# Reshaping a minibinder against a DUF1572 family protein

The target was a DUF1572 family protein from Thermaceae, or possibly a single domain of it. The binding site lay mostly on helices, with contributions from strands and loops, and the starting binder was a 69-residue minibinder.

Target sequence: MSELSVGELFLQASINELERYKTLCEGALAQVSEKDWFYVPAPESNSLAILVKHVAGNLRSRWSDFLSTDGEKPHRNRDTEFELTQADTVESLRQHWDESWEITLGTLRDLTAADLTRTITIRSQPVSVVDAAQRSLAHISYHAGQIVALAKQIRGSEFSNLSVPKGKSEEFLASMQQGYAKPK

Starting binder: GYYLLDLEEVDDIFEEYDVEASPYYRGGRFFLRFAAFDEEDDLVEVFYLDLDTGISVLDSDDLEEYLRR

This is the structural model for those sequences.
Amino acid sequence: MSELSVGELFLQASINELERYKTLCEGALAQVSEKDWFYVPAPESNSLAILVKHVAGNLRSRWSDFLSTDGEKPHRNRDTEFELTQADTVESLRQHWDESWEITLGTLRDLTAADLTRTITIRSQPVSVVDAAQRSLAHISYHAGQIVALAKQIRGSEFSNLSVPKGKSEEFLASMQQGYAKPK
Amino acid sequence: GYYLLDLEEVDDIFEEYDVEASPYYRGGRFFLRFAAFDEEDDLVEVFYLDLDTGISVLDSDDLEEYLRR
Repeated sequence: MSELSVGELFLQASINELERYKTLCEGALAQVSEKDWFYVPAPESNSLAILVKHVAGNLRSRWSDFLSTDGEKPHRNRDTEFELTQADTVESLRQHWDESWEITLGTLRDLTAADLTRTITIRSQPVSVVDAAQRSLAHISYHAGQIVALAKQIRGSEFSNLSVPKGKSEEFLASMQQGYAKPK
Repeated sequence: GYYLLDLEEVDDIFEEYDVEASPYYRGGRFFLRFAAFDEEDDLVEVFYLDLDTGISVLDSDDLEEYLRR
């Protein structure tokens, strides 16, 4: 039986964790109406639509042409991700979300263990492939938490806990810890 | 009072630093703990996301005050 390298294990763990966050977000979004995507608890605060827009924009920027272009694409306007326009409908945001995740997971599935030690740039700053992946996972974990919490706020007591099983803290914690630890 | 981070403020931390997320259990509640490191690997920022409320709390002193509510 072939042994999996540490790099192959890192890639598999990263894909699995990203898929779990995607599933958590989508499970939360499925429990609210399309009108709820635009609910704002206070002026200029976060709506689900803004969170979806920002996550999708970030993922697309980081993971498109991942090994060959900067992680901050020149055509991305990050500041516009914190505002909604008339072009931002549930349909357009869901399409942007779906496309950005396809790019992200497809890129990770195409990476090899040998790619992990390569250096890329984000805003012209050198970043290893490992560190870029870890940074992206941390970023998504934060926004997934926001999406779930806001969906729970909107749905109230009818909100169904998502695919984290009984004993959920242990499984969720283990998922969060894999592949991210650095010496402190 | 404790300091609450908004979306853009948190995202600026992710844009500037290497950030590690870890689970964190405190006061009977689950958080994500985010530790931000500069290019010399020195810890420069810690913040917490309460997974039940979606509230983000800066540093551990504010977390203790937050938990009393």

On the target, Arg62, Arg78, Arg123 and Arg135 formed a basic patch, with histidines 54, 139 and 143 and the acidic Asp131 also lining the site. The binder's first helix ran across this region, while its strands lay against the target's Ala138, Ser141 and Tyr142. All structures and outcomes here were computed, and no affinity was measured.

## 1. T53D

The predicted effect of T53D was weaker binding. The binder's Thr53 sat in a loop and only grazed the target's Ala149. With aspartate there, no reliable pose emerged, so there were no new contacts to examine. A carboxylate may be costly beside a small nonpolar residue, but that is only an inference. The starting design remained the running best.

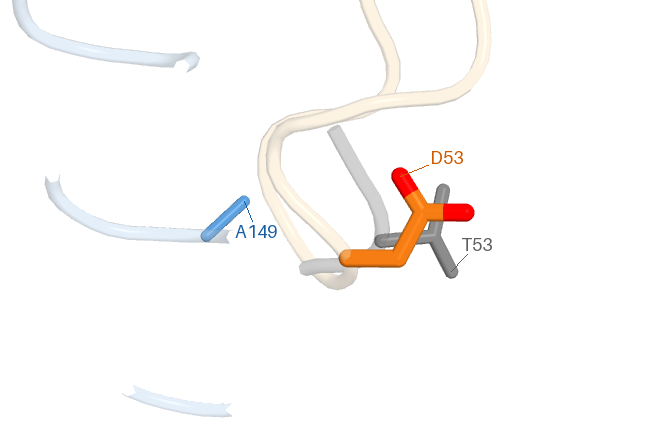
T53D near the target's Ala149, with the variant laid onto the earlier design's pose, the old side chain gray, the new one orange and target residues blue. Dashes in these pictures mark polar contacts in a single prediction; the text follows the consensus of the predictions, so the two can differ.

## 2. E15D and S56T

Together, E15D and S56T seemed to help predicted binding. On the binder's first helix, Glu15 had formed salt bridges with the target's Arg62, Arg78 and Arg123, but lay close to the like-charged Glu72. The shorter Asp15 kept those bridges, escaped Glu72, packed on Arg123 instead of Arg78 and added a backbone hydrogen bond with the target's Arg135.

On the fourth strand, Thr56 preserved the serine's hydrogen bond to the target's Tyr142. Elsewhere, the binder's Asp11 gained a hydrogen bond to the target's His143, while Asp11 and Leu7 each lost some packing. Neither substitution was tested alone, so the credit could not be divided. Both were carried forward.

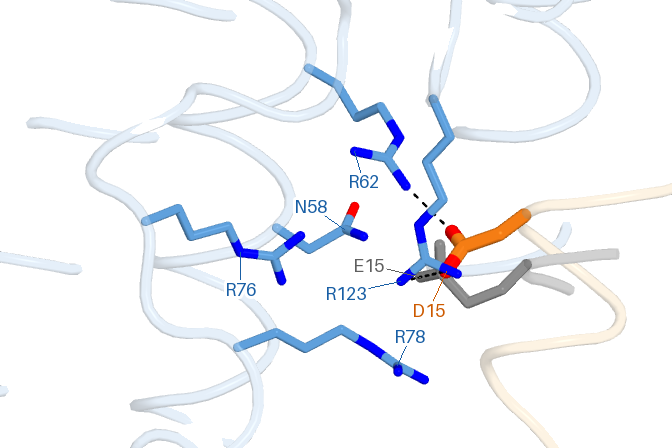
E15D among the target's Asn58, Arg62, Arg76, Arg78 and Arg123.

## 3. E20R

The predicted affinity of the E20R variant came out ahead of the running best. Glu20, on the binder's first strand, had made no consistent contact with the target. Arginine formed a salt bridge with the target's Asp131, and both hydrogen-bonded to and packed against Gln134. The charge reversal probably worked because this part of the site offered an acid and an amide, both natural partners for a guanidinium group. Arg20 was kept.

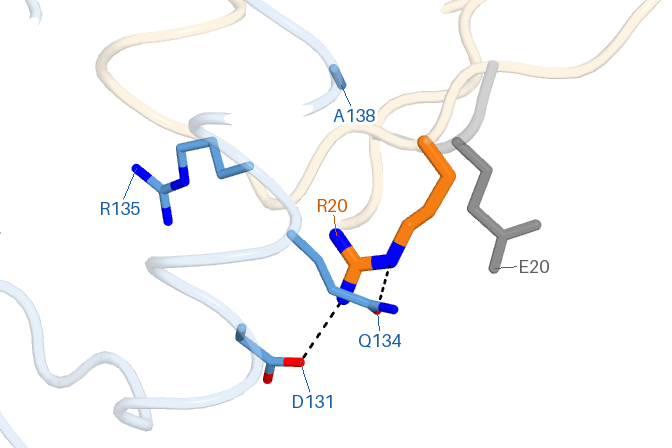
E20R with the target's Asp131, Gln134, Arg135 and Ala138.

## 4. D12E

With D12E in the binder, the modelled complex was about as stable as before. Asp12, on the first helix, already paired with the target's Arg78, and the longer glutamate reached Arg123 as well. Both arginines were also engaged by the binder's Asp15, which may explain why another salt bridge added so little. Asp12 stayed.

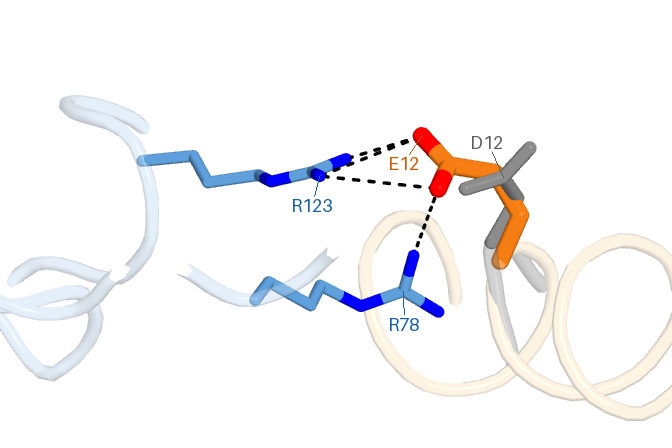
D12E beside the target's Arg78 and Arg123.

## 5. Y24F

Y24F was predicted to make binding neither stronger nor weaker. Tyr24, on the binder's first strand, had no persistent target contact, and phenylalanine merely brushed the target's Leu173. Removing a hydroxyl with no partner across the interface apparently cost nothing and gained nothing. The running best was unchanged.

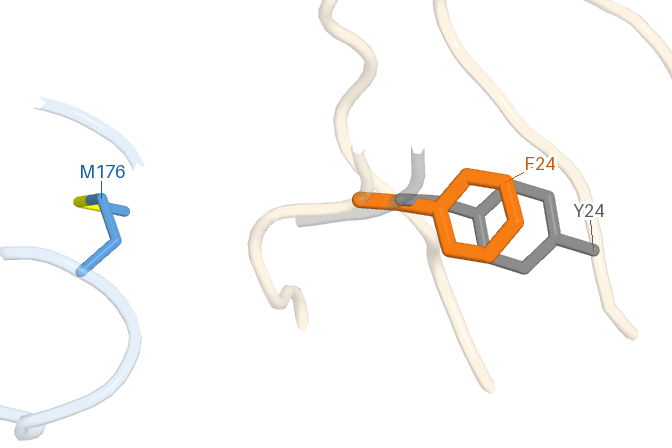
Y24F near the target's Met176.

## 6. L32V

L32V appeared to hurt predicted binding badly. Leu32 projected from the binder's second strand and packed against the target's Ser141, which valine could hardly reach. Valine generally suits a strand, but it is shorter than leucine and may have left a gap between the two proteins. The penalty was large for so modest a change in contacts, and poorer packing within the binder could also have contributed. Leu32 was retained.

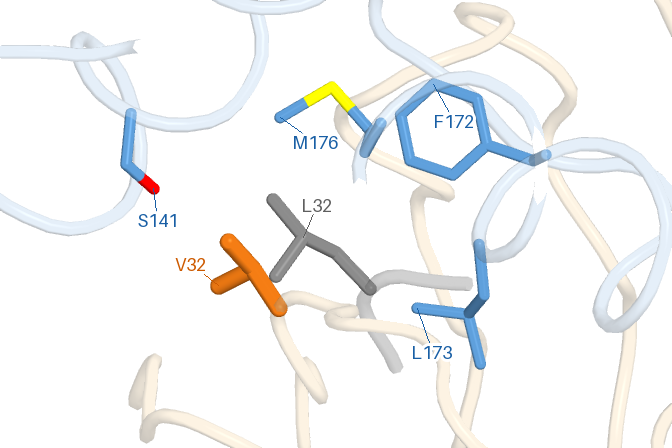
L32V with the target's Ser141, Phe172, Leu173 and Met176.

## 7. F14E

In predicted affinity, the F14E variant fell far behind the running best. Phe14, on the binder's first helix, had rested against the target's Ala138, His139 and Tyr142. The glutamate variant could not be placed with confidence. Most likely, it removed a central hydrophobic anchor and put a charge where it would be poorly solvated. The arginines nearby evidently did not make every position on this helix suitable for an acid. Phe14 stayed.

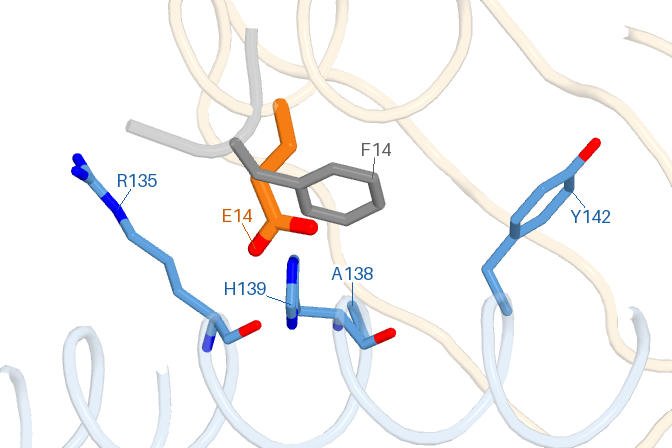
F14E against the target's Arg135, Ala138, His139 and Tyr142.

## 8. E16L and D52E

Given both E16L and D52E, the binder was expected to form a complex about as stable as before. Glu16, on the first helix, had lightly touched the target's Arg135, and leucine made no lasting contact. In the loop, Asp52 and its glutamate replacement both skimmed the target's Ala149 and Lys152. Both positions looked peripheral, although opposing effects could have cancelled. Neither substitution was kept.

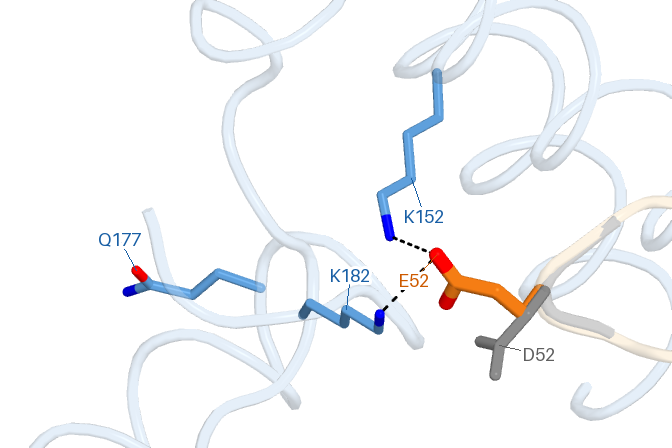
D52E near the target's Lys152, Gln177 and Lys182.

## 9. D18M

The computed effect of D18M on binding was negligible. Asp18, on the binder's first strand, had a mixed environment: a salt bridge with the target's Arg135, but an unfavorable approach to Asp131. Methionine packed on both residues, and the binder's Pro23 picked up packing on the target's Gln177. Giving up an attraction along with a repulsion plausibly amounted to an even trade. Asp18 remained.

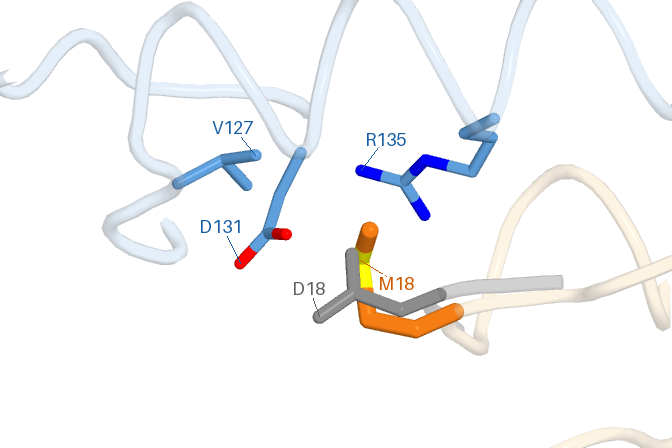
D18M with the target's Val127, Asp131 and Arg135.

## 10. F30L

F30L looked neutral for predicted binding. Neither phenylalanine nor leucine at this position on the binder's second strand made sustained contact with the target. The pose shifted, and the binder's Arg20 lost its hydrogen bond to the target's Gln134, without an evident penalty. The substitution was not carried forward.

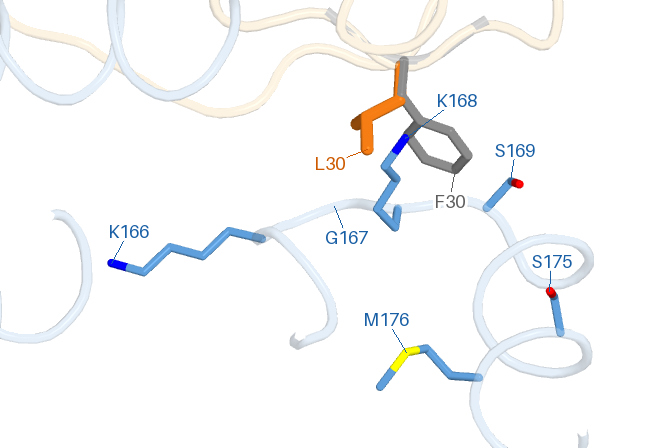
F30L near the target's Lys166, Gly167, Lys168, Ser169, Ser175 and Met176.

## 11. D41K

Set against the running best, the D41K variant came out ahead in predicted affinity. Asp41, in a binder loop, had no regular target contact, and lysine only just reached the target's Asp131. The binder's Asp15 regained packing on the target's Arg78, but Asp18 lost its salt bridge to Arg135, and Arg20 its hydrogen bond to Gln134.

These contacts did not readily explain the gain. Replacing a negative charge with a positive one near the target's Asp131 may have improved longer-range electrostatics. Lys41 joined the running best.

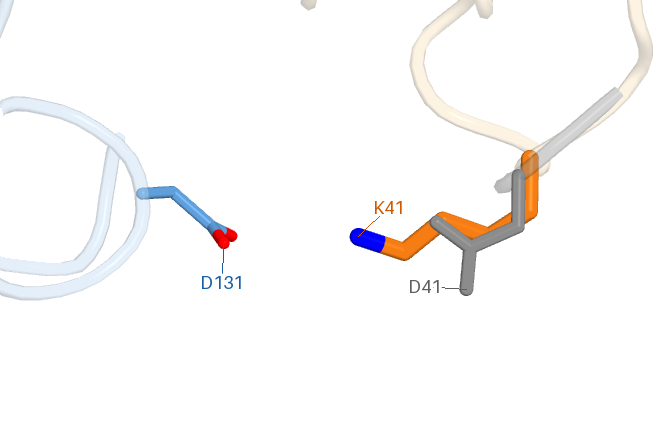
D41K beside the target's Asp131.

## 12. V19I

Once the binder acquired V19I, the modelled complex became less stable. Val19, on the first strand, had made glancing contact with the target's Gln134, Arg135 and Ala138. Isoleucine packed more firmly on Ala138, and the binder's Asp11 gained a salt bridge with the target's Arg78. The contacts therefore gave no clear reason for the decline, though the extra bulk may have fitted poorly against the target helix. Val19 was kept.

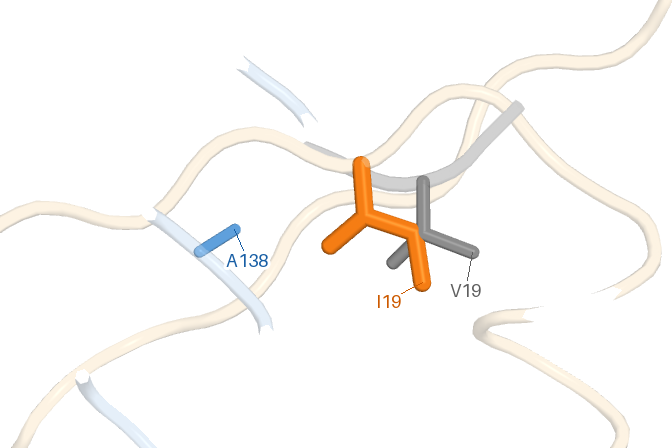
V19I against the target's Ala138.

## 13. D11E

The predicted effect of D11E was stronger binding. Asp11, on the binder's first helix, had hydrogen-bonded to the target's His54, His139 and His143 and packed on His54. Glutamate preserved all of this, added packing on the target's Arg78 and Phe82, and made a backbone hydrogen bond with Arg78. The extra methylene seemed to let it fill more of the pocket while still satisfying the histidines.

Farther away, the binder's Lys41 formed a salt bridge with the target's Asp131, Arg20 recovered its hydrogen bond to Gln134, and Asp18 packed on Arg135. These gains apparently outweighed the loss of packing between the binder's Leu7 and the target's Asn46, Leu51 and Phe82. Glu11 was carried forward.

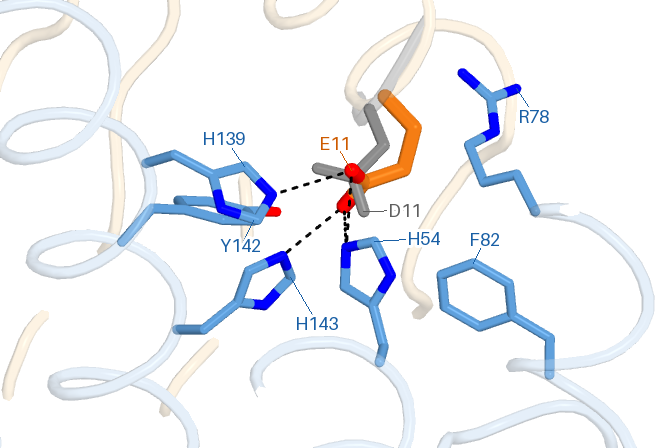
D11E among the target's His54, Arg78, Phe82, His139, Tyr142 and His143.

## 14. L7D and T53S

The combination of L7D and T53S seemed to leave predicted binding where it was. Leu7, in the loop before the binder's first helix, no longer held any stable target contact. Aspartate hydrogen-bonded to the target's Asn46 and packed on Phe82, while Ser53 grazed the target's Ala149 just as threonine had.

The pose also shifted, separating the binder's Leu5 from the target's Glu44 and breaking the salt bridge from Lys41 to the target's Asp131. Gains and losses may have balanced, and neither substitution was adopted.

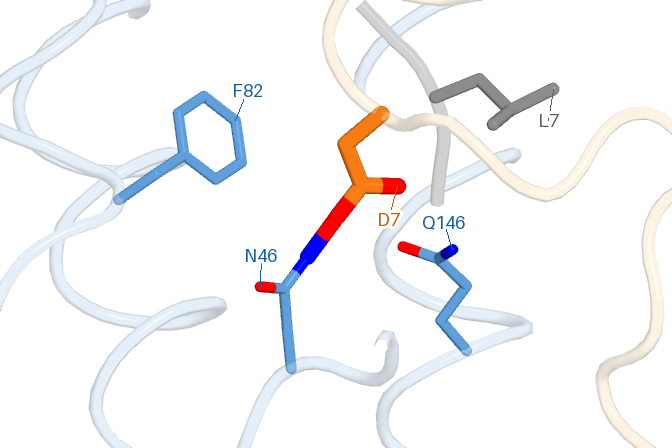
L7D with the target's Asn46, Phe82 and Gln146.

## 15. D18N and T53S

The variant with D18N and T53S came out about even with the running best in predicted affinity. The binder's Asp18 had packed on the target's Arg135 while lying close to the like-charged Asp131. Asparagine hydrogen-bonded to both and packed on Asp131, and Ser53 again made only light contact with the target's Ala149. The amide looked like a better match, but, as with methionine, removing the charge at position 18 brought no clear benefit. The running best stood.

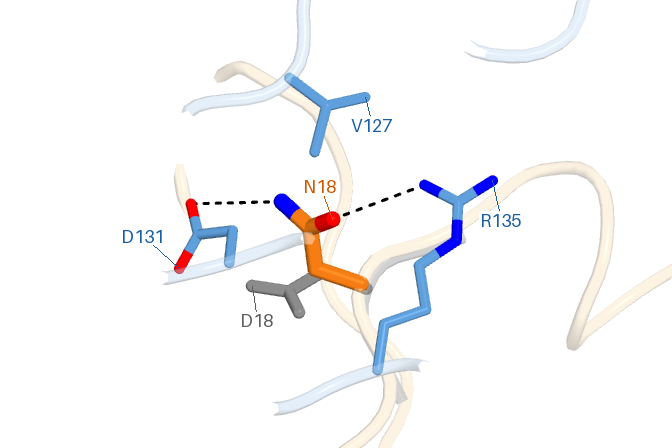
D18N with the target's Val127, Asp131 and Arg135.

## The final design

The best design overall was the one from variant 13, carrying D11E, E15D, E20R, D41K and S56T. Its predicted binding was far better than that of the starting design, and its interface was modelled with confidence.

Final binder: GYYLLDLEEVEDIFDEYDVRASPYYRGGRFFLRFAAFDEEKDLVEVFYLDLDTGITVLDSDDLEEYLRR

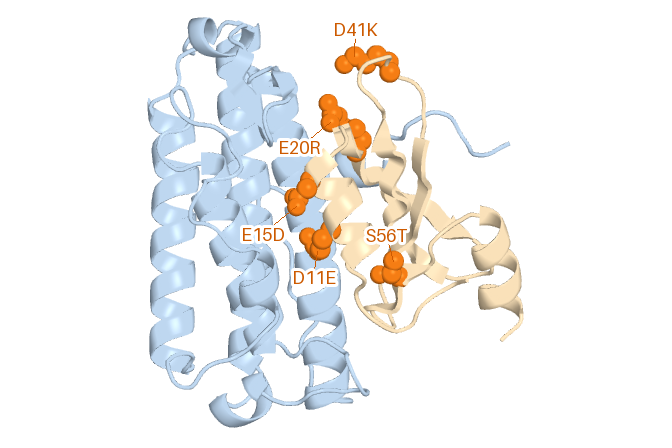
The final complex, with the target pale blue, the binder pale orange and side chains that differ from the start as orange spheres.

## What this target wants from a binder

The predictions favored a hydrophobic center with well-matched charges around it. The binder's Phe14, against the target's Ala138, His139 and Tyr142, and Leu32, against Ser141, were the most sensitive positions tested: an acid at the former or a shorter side chain at the latter was heavily penalized. The binder's Val10, Phe34, Phe47 and Leu49 also packed around the target's Tyr142, though they were never varied.

On the binder's first helix, the models favored glutamate at 11 for the target's histidines and accepted either acid at 12 for Arg78. Aspartate at 15, facing the arginines, and threonine at 56, hydrogen-bonded to Tyr142, were favored as a pair. Near the target's Asp131 the preferred charge reversed, with arginine at binder position 20 and lysine at 41.

Binder positions 18, 24 and 30 tolerated the substitutions tried, as did 7, 16 and 52 in paired variants. The predictions argued against enlarging Val19 to isoleucine and against aspartate at 53, where threonine or serine, both small and neutral, appeared acceptable.